# Nanobody design against a Bacteroidota tetratricopeptide repeat protein

Target sequence: MTYTACNTSTKEVESHANTTQTESSTSNTDTQSTGSDAEIDEALANIEKGMVEGNMDLVMGGGIQKLLAVVRQDSNNVRAIYHLGLFSIESGQLEKAEKRFEKLILLQPENQEYQKTLADIREKLEKK

Starting nanobody, numbered sequentially along the chain: EVQLVESGGGLVQAGGSLRLSCVASGITDDIAFMAWYRQPPGNERDWVATIGVRRTQYADSVKGRFTVSRDNAKNTLYLQMNSLEPEDTATYYCWDLIRKIWGQGTLVTVSS

Here is the predicted structure of the unmutated complex.
């Protein structure tokens, strides 16, 4: 029941079945998006690591480009679109951010965060 | 054509200060996501600082001594360098992360 936590146990073992077992039925439906979720998780980790270490090739290539690839394969992927939208805001690409948050609201119309974020983006665009 | 031109480099004594400028020309948008890098003689280019819309990050070796700032009205990025040390000697480059263009560099030499 050990899961490979990480650090120095690279060559050891692994023989854990972590949560694989007991919850059988509900996880099946989420499996279809698991590959995208794993790629998004990796992209987000690369963005955070690259920003902290100053490795902008990692941020852009190992992060943003991976998120873009997810959206190219699944144009309705809320997680990927959201994080691309946040990056667009931070990088000052407000027209791109607007389009991404418009899409997010179309996909999840009751999400108040997306509504507020879009309003803030539009206010900044109007000051031009 | 978009170009980045650095200036402000020169020779300075250890403990001194310099302010570098990076002027962007040929663009119509703000310079919102920019970085400074430096290349010491005979070495690879090292990251110094990144500035986005809301966040600024610094390499550990320059924290507390260097400050990056931006003046969007002039499309100019600045690097204020204080308490300079000989190991800060390098050619300093600005980098536009969105447009993926480098400036030509400005040489800073810190003598002891």
């Amino acid at each position: 029941m050990t899961y490979t936590a990480c650090n120095t146990s690279t060559k050891e073992v692994e023989s854990h079945a972590n949560t694989t077992q007991t919850e059988s039925s509900t996880s099946n439906t989420d499996t279809q998006s698991t590959g995208s979720d794993a790629e998004i998780d990796e992209a987000l980790a690369n963005i955070e690591k690259g920003m902290v270490e100053g490795n902008m090739d990692l941020v852009m290539g190992g992060g943003i480009q991976k998120l873009l690839a997810v959206v190219r394969q699944d144009s309705n992927n809320v997680r990927a679109i959201y994080h691309l939208g946040l990056f667009s805001i931070e990088s000052g690409q407000l027209e791109k951010a607007e389009k991404r948050f418009e899409k997010l609201i179309l996909l999840q119309p009751e999400n108040q965060e997306y509504q507020k974020t879009l309003a803030d983006i539009r206010e900044k665009l109007e000051k031009k | 054509e978009v170009q980045l031109v650095e200036s402000g480099g020169g020779l300075v004594q250890a403990g001194g200060s310099l302010r570098l400028s990076c002027v962007a020309s040929g663009i119509t948008d703000d310079i919102a996501f920019m970085a400074w890098y430096r290349q010491p003689p005979g070495n690879e280019r090292d990251w110094v600082a990144t500035i986005g819309v809301r966040r600024t990050q610094y390499a550990d070796s320059v924290k507390g001594r260097f400050t990056v700032s931006r003046d969007n009205a002039k499309n100019t990025l600045y690097l204020q360098m204080n308490s300079l040390e000989p190991e800060d000697t390098a050619t300093y480059y600005c980098w536009d992360l969105i447009r993926k263009i480098w400036g030509q560099g400005t040489l800073v030499t810190v003598s002891s």

Every structure and binding effect described here was predicted by computation rather than measured.

## CDR2 and its neighbouring loops

The first mutant changed the nanobody's threonine 50 to isoleucine, glycine 52 to isoleucine, arginine 54 to histidine and arginine 55 to lysine, all in CDR2. Thr50 had grazed target Met56 and Gly52 target Glu90, while both arginines made backbone hydrogen bonds to that glutamate. The set was flagged for a predicted affinity loss. It had no reliable placement on the target, and no single substitution could be blamed.

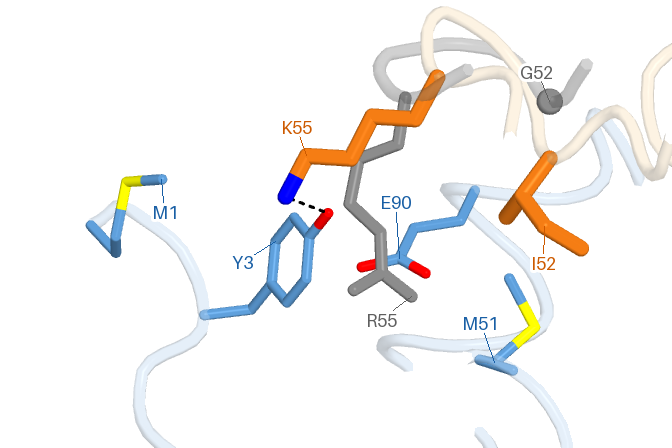
Arginine 55 to lysine and glycine 52 to isoleucine near target Met51 and Glu90, with old side chains gray, new ones orange and target residues blue. Only one of the repeated predictions is pictured each time, with dashes for its possible hydrogen bonds; only those that persist from model to model count as bonds in the text.

Next came glutamine 57 to threonine, at a CDR2 position in light contact with target Met51. In the model, this appeared to leave the nanobody worse at binding than the starting design. Its bound position was uncertain, and the faint original contact did not explain the loss.

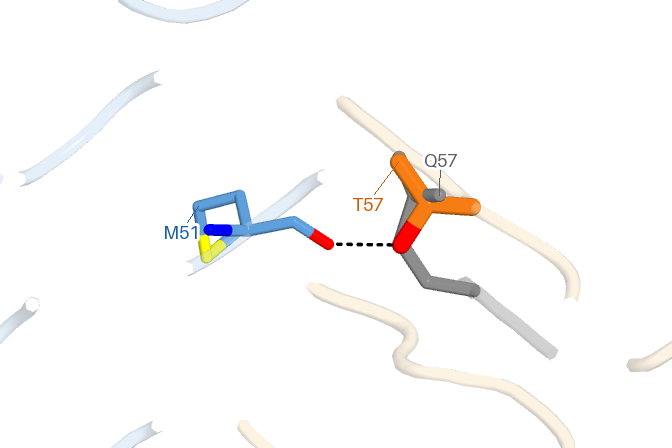
Glutamine 57 to threonine beside target Met51.

One mutant combined aspartate 29 to alanine, glycine 52 to leucine, valine 53 to proline and isoleucine 98 to leucine. Asp29 in CDR1 had no steady partner, Gly52 and Val53 lay at target Glu90, and Ile98 in CDR3 rested on target Ser91 and Gln93. The combination was predicted to weaken binding, and no dependable complex emerged. Proline lacks an amide hydrogen and restricts the backbone, so it may have disturbed Val53's main-chain hydrogen bond with the glutamate.

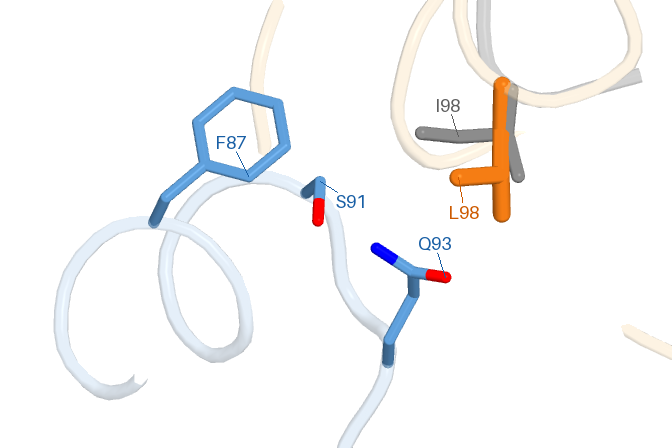
Isoleucine 98 to leucine, overlaid on the earlier pose, with target Phe87, Ser91 and Gln93.

Valine 53 to glycine removed a side chain that had leaned on target Glu90 where the two backbones paired. The prediction flagged a possible loss of affinity. No convincing pose was found, perhaps because glycine gave up packing and loosened the loop.

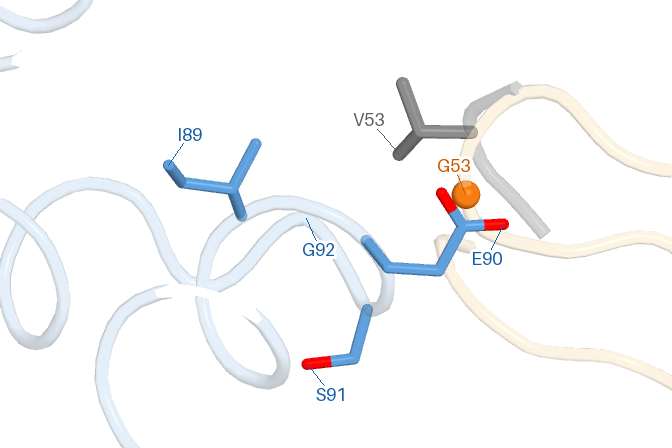
Valine 53 to glycine, overlaid on the earlier pose, with target Ile89 through Gly92.

Phenylalanine 33 to leucine came with arginine 54 to tyrosine, arginine 55 to threonine and leucine 97 to lysine. Phe33 in CDR1 had sat against target Met56, Phe87 and Ser91, the arginines at target Glu90, and Leu97 in CDR3 on target Met56. As modelled, the mutant appeared worse at binding and could not be placed with confidence. Losing an aromatic ring and bringing a charge to a hydrophobic patch were both plausible costs.

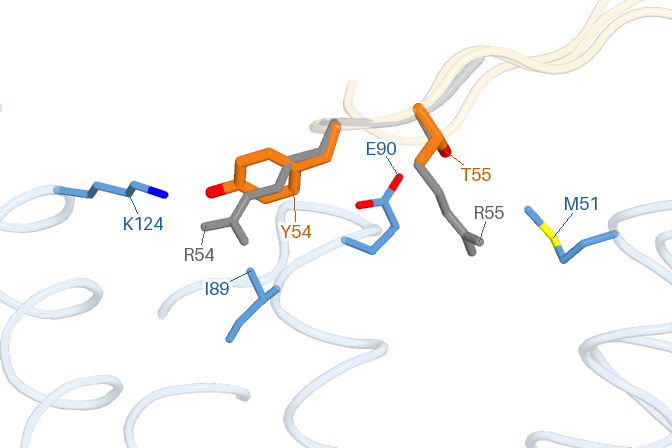
Arginine 54 to tyrosine and arginine 55 to threonine, overlaid on the earlier pose, with target Met51, Glu90 and Lys124.

Glycine 52 to aspartate added a side chain where CDR2 had only brushed target Glu90. It was predicted to weaken binding. The contacts were unresolved, but a carboxylate would probably be unwelcome between that glutamate and the nonpolar target Met51.

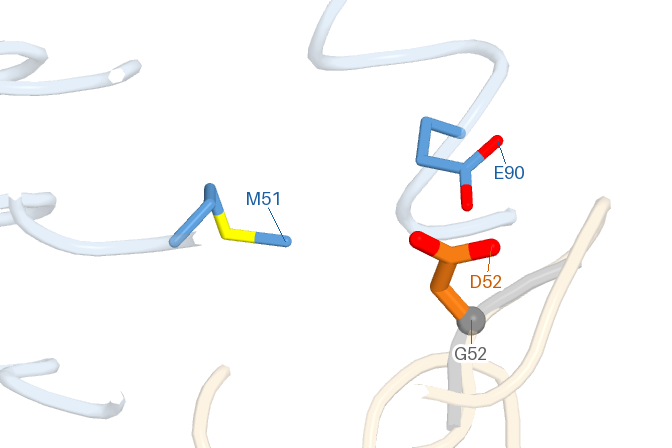
Glycine 52 to aspartate, overlaid on the earlier pose, with target Met51 and Glu90.

## The patch around target Met56 and Phe87

Leucine 97 to glycine deleted the CDR3 side chain that lay against target Met56. The calculation flagged a possible affinity loss and gave no trustworthy pose. Lost hydrophobic contact and a more flexible loop were the likely reasons.

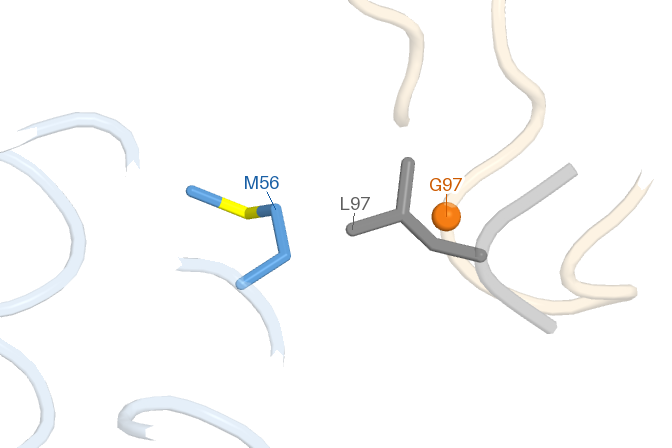
Leucine 97 to glycine beside target Met56.

Another mutant joined alanine 32 to glycine, phenylalanine 33 to tryptophan, arginine 54 to asparagine and arginine 55 to serine. Ala32 had skimmed target Ser91 and Gly92, Phe33 had covered the hydrophobic patch, and the arginines had bonded to target Glu90. In the model, this left the nanobody a poorer binder with no settled position. Tryptophan may have been too large for the site, although its effect was not isolated.

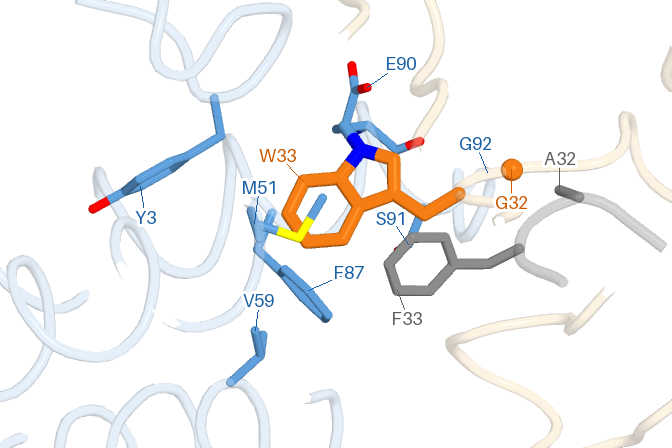
Phenylalanine 33 to tryptophan and alanine 32 to glycine, with target Met51, Val59, Phe87 and Ser91.

Leucine 97 to valine, also made on the starting design, shortened the side chain facing target Met56. It was predicted to strengthen binding greatly, and the mutant became the current lead. Val97 kept the methionine contact, and nanobody Arg55 now lay against target Met51, although nanobody Asp29 came near the like-charged target Glu95. Given the result with glycine, the position seemed to need a hydrophobic group, and a compact one may have let the surfaces fit more closely.

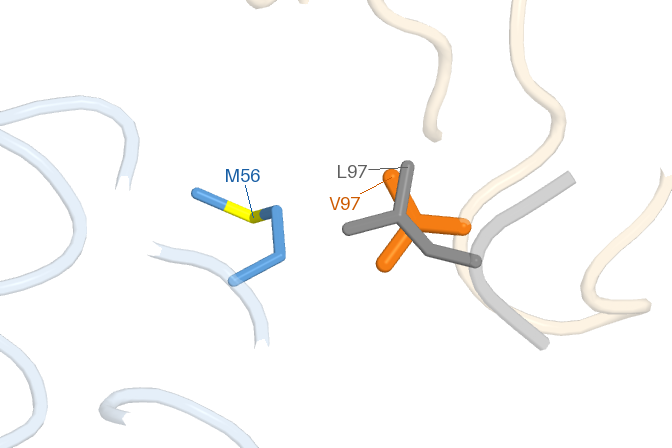
Leucine 97 to valine beside target Met56.

## CDR2 between target Glu90 and Met51

Valine 53 to glycine was tried again, now with Val97 in place. Val53 had held target Glu90 through both packing and backbone hydrogen bonding. The substitution was flagged for a large predicted affinity loss, and the complex became uncertain. As before, removing this side chain with nothing to compensate probably left the loop poorly supported.

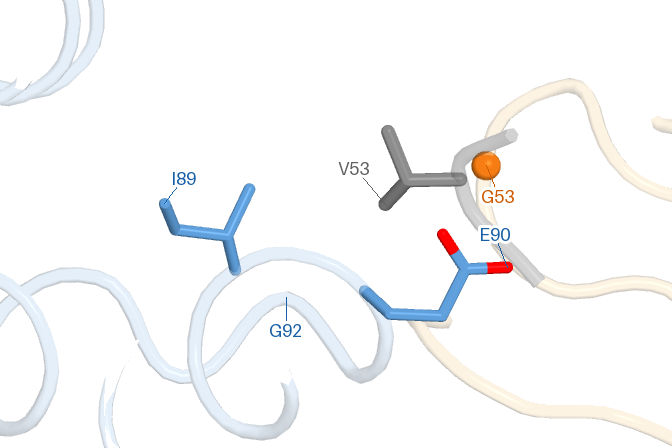
Valine 53 to glycine, overlaid on the earlier pose, with target Ile89, Glu90 and Gly92.

Glycine 52 to tyrosine put an aromatic ring where the nanobody had scarcely reached target Glu90. In the model, binding appeared far worse than for the current lead. No reliable pose resulted, and the rigid ring may not have fitted the space available.

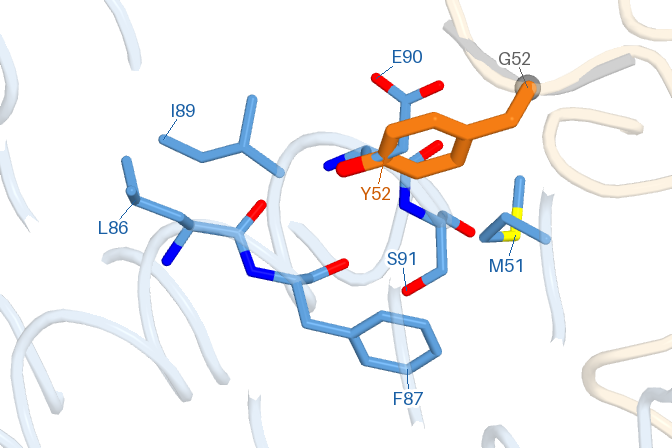
Glycine 52 to tyrosine, overlaid on the earlier pose, with target Met51, Phe87, Glu90 and Ser91.

Glutamine 57 to threonine was also repeated on the current lead, in which Gln57 lightly touched target Met51 and Val52. It was predicted to strengthen binding and was carried forward with Val97. Thr57 packed against target Met51 and hydrogen-bonded to its backbone, while nanobody Thr50 settled onto target Met56. A short side chain bearing both a hydroxyl and a methyl seemed well suited to this spot. Since the same substitution had hurt the starting design, its benefit apparently depended on the fit provided by Val97.

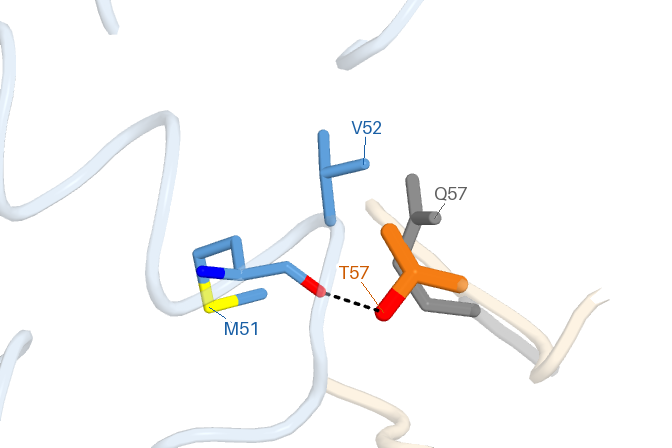
Glutamine 57 to threonine beside target Met51 and Val52.

The next mutant carried threonine 50 to serine, valine 53 to alanine, arginine 54 to asparagine and threonine 57 to valine. Thr50 had contacted target Met56, Val53 and Arg54 target Glu90, and Thr57 target Met51. The prediction flagged a large affinity loss.

The nanobody shifted on the target. Ala53 and Asn54 still bonded to target Glu90, and nanobody Ala32 gained contact with target Ser91, but Ser50 only grazed the methionines. Val57 lay on target Met51 and Val52 with no hydroxyl to bond to the backbone. That missing bond and the thinner packing at position 50 may both have contributed.

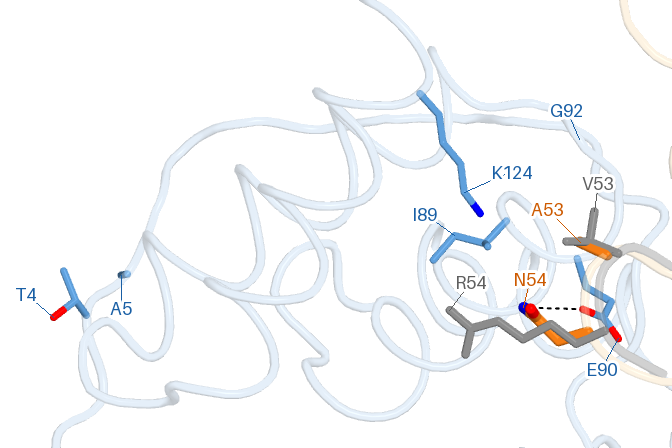
Valine 53 to alanine and arginine 54 to asparagine, with target Ile89, Glu90, Gly92 and Lys124.

## CDR1, CDR3 and the rim of the interface

Alanine 32 to asparagine enlarged a CDR1 residue in faint contact with target Glu90, Ser91 and Gly92. In the model, it appeared to make the nanobody worse at binding. Asn32 did pack against target Gly92, so the contacts offered no clear explanation, though its amide may have been partly buried without a hydrogen-bond partner.

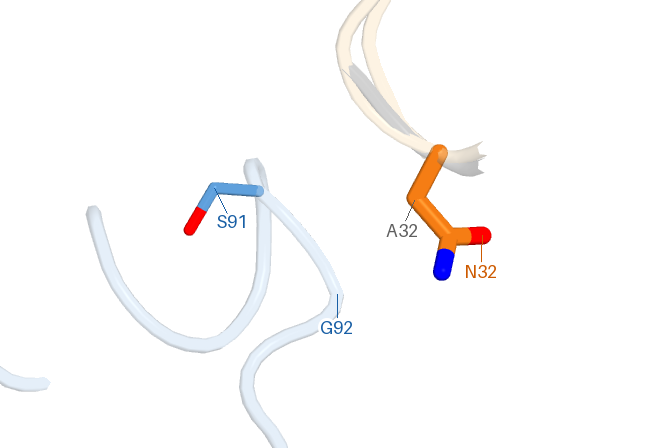
Alanine 32 to asparagine beside target Ser91 and Gly92.

Aspartate 29 to tryptophan was combined with threonine 50 to phenylalanine, arginine 55 to threonine and isoleucine 98 to serine. In the current lead, Asp29 formed a salt bridge with target Lys128, as Arg55 did with target Glu48. Thr50 rested on target Met56, and Ile98 on target Phe87, Ser91 and Gln93. The set was predicted to weaken binding sharply and yielded no credible complex. Added bulk, lost charge pairs and a small polar residue facing the target's phenylalanine were all possible causes.

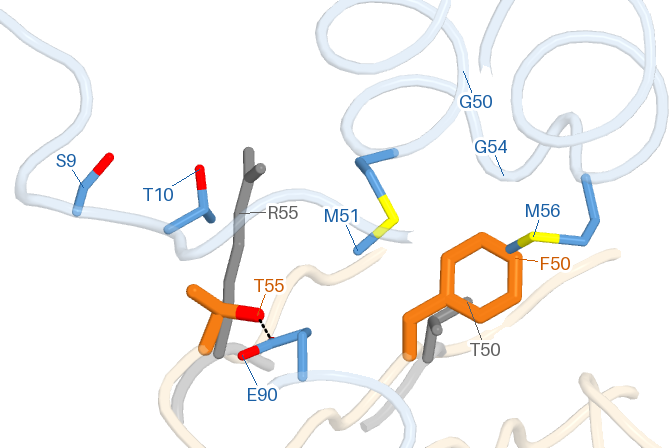
Arginine 55 to threonine and threonine 50 to phenylalanine, with target Met51, Gly54, Met56 and Glu90.

Arginine 99 to glutamine neutralized a CDR3 residue that had no lasting contact with the target. It was flagged for a predicted drop in affinity. Gln99 found no partner either, so direct contacts did not account for the result. Weaker long-range attraction to the acidic target was one possibility.

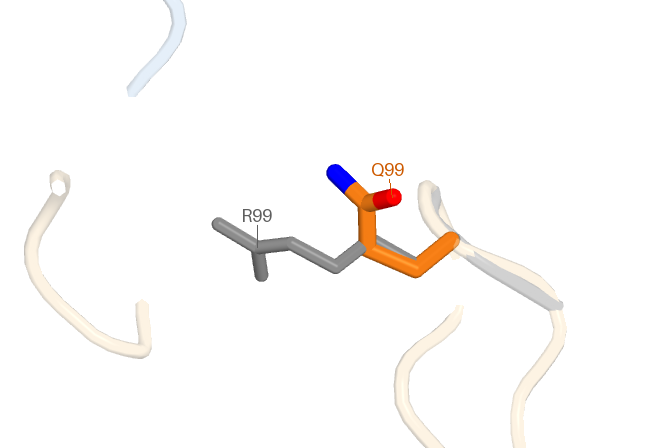
Arginine 99 to glutamine, with no target residue close enough to be drawn.

## The surface from target Glu48 to Gln93

Phenylalanine 33 to glutamate was made together with glycine 52 to leucine, valine 53 to alanine and threonine 57 to methionine. Phe33 had contacted target Met51, Phe87 and Ser91, Gly52 and Val53 had lain at target Glu90, and Thr57 had bonded to target Met51. As modelled, the mutant appeared far worse at binding, with no well-defined pose. A charge in place of the central ring was a likely cost, as was losing the threonine hydroxyl, but the effects could not be separated.

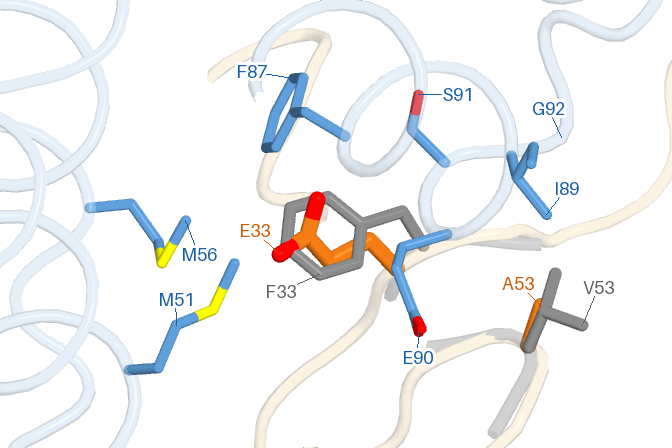
Phenylalanine 33 to glutamate and valine 53 to alanine, with target Met51, Met56, Phe87 and Glu90.

Glycine 52 to leucine was then made together with valine 53 to glycine, isoleucine 98 to leucine and arginine 99 to glutamine. Gly52 had grazed target Glu90, Val53 had packed and bonded there, Ile98 had touched target Phe87, Ser91 and Gln93, and Arg99 had no steady partner. The combination was predicted to strengthen binding and became the current lead.

Leu52 reached target Met51, Phe87, Glu90 and Ser91, while Gly53 preserved the main-chain pairing with the glutamate. Leu98 met target Met60, Phe87 and Gln93. Nanobody Ala32 gained packing on target Ser91, and Phe33 on target Val59, although nanobody Arg54 and Arg55 lost their backbone bonds to target Glu90.

Gly53 and Gln99 had each been unfavorable alone, and Leu52 had appeared in poorer mutants beside proline or alanine. Leu52 may have replaced the packing lost with Val53, while glycine gave the loop freedom to seat the leucine. The gain could be credited only to the whole set.

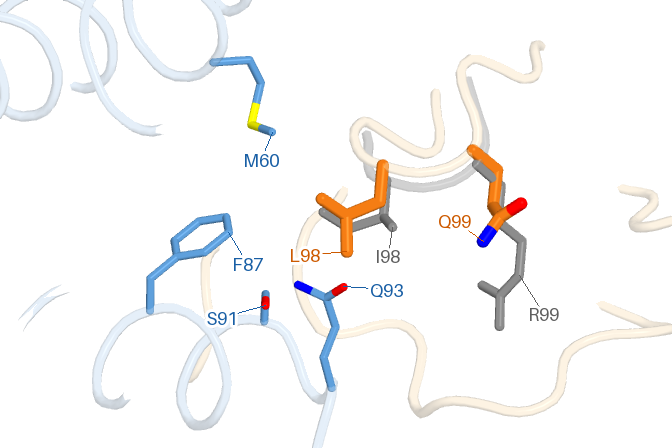
Isoleucine 98 to leucine and arginine 99 to glutamine, with target Met60, Phe87, Ser91 and Gln93.

Arginine 55 to asparagine replaced the CDR2 side chain that paired with target Glu48 and lay along target Met51. The prediction flagged little or no change in affinity, and the current lead was kept. Asn55 only brushed target Tyr3 and Met51. The salt bridge therefore seemed to add little overall, perhaps because ordering and desolvating an arginine offset the attraction.

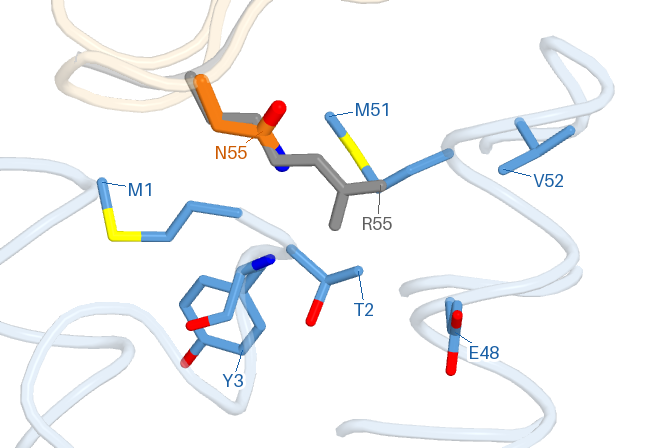
Arginine 55 to asparagine, with target Tyr3, Glu48, Met51 and Val52.

## The interface as a whole

The best design carried Leu52, Gly53, Thr57, Val97, Leu98 and Gln99. It was predicted to bind far better than the starting nanobody, with a confidently modelled interface.

Final sequence: EVQLVESGGGLVQAGGSLRLSCVASGITDDIAFMAWYRQPPGNERDWVATILGRRTTYADSVKGRFTVSRDNAKNTLYLQMNSLEPEDTATYYCWDVLQKIWGQGTLVTVSS

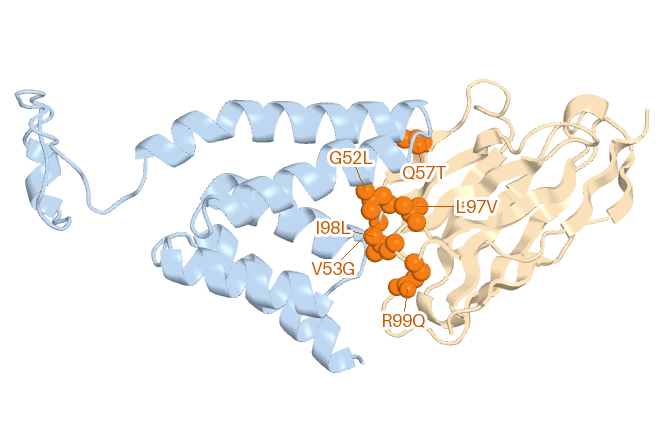
The final complex, with the target pale blue, the nanobody pale orange and side chains that differ from the start shown as orange spheres.

The predictions favored hydrophobic cover over target Met51, Met56, Val59, Met60 and Phe87. The nanobody supplied it with an aromatic Phe33 at the centre, a compact Val97, leucines at 52 and 98, and Thr50 against the methionines. Framework Trp47, which was never varied, rested on target Glu53 and Gly54.

The favored polar contacts went to the target's backbone, from the hydroxyl of Thr57 to target Met51 and from the main chain at position 53 to target Glu90. Position 55 accepted asparagine about as well as arginine, and position 32 preferred alanine to asparagine. Context mattered, since Thr57 helped only once Val97 was present, and Leu52 and Gly53 were favored only together, in a set that included Leu98 and Gln99.

The predictions argued against glycine at 97, aspartate or tyrosine at 52, and either Gly53 or Gln99 introduced alone. Every mutant that replaced Phe33 or Thr50 also fared worse, though always alongside other substitutions, so keeping both against the target's hydrophobic patch was the better-supported choice.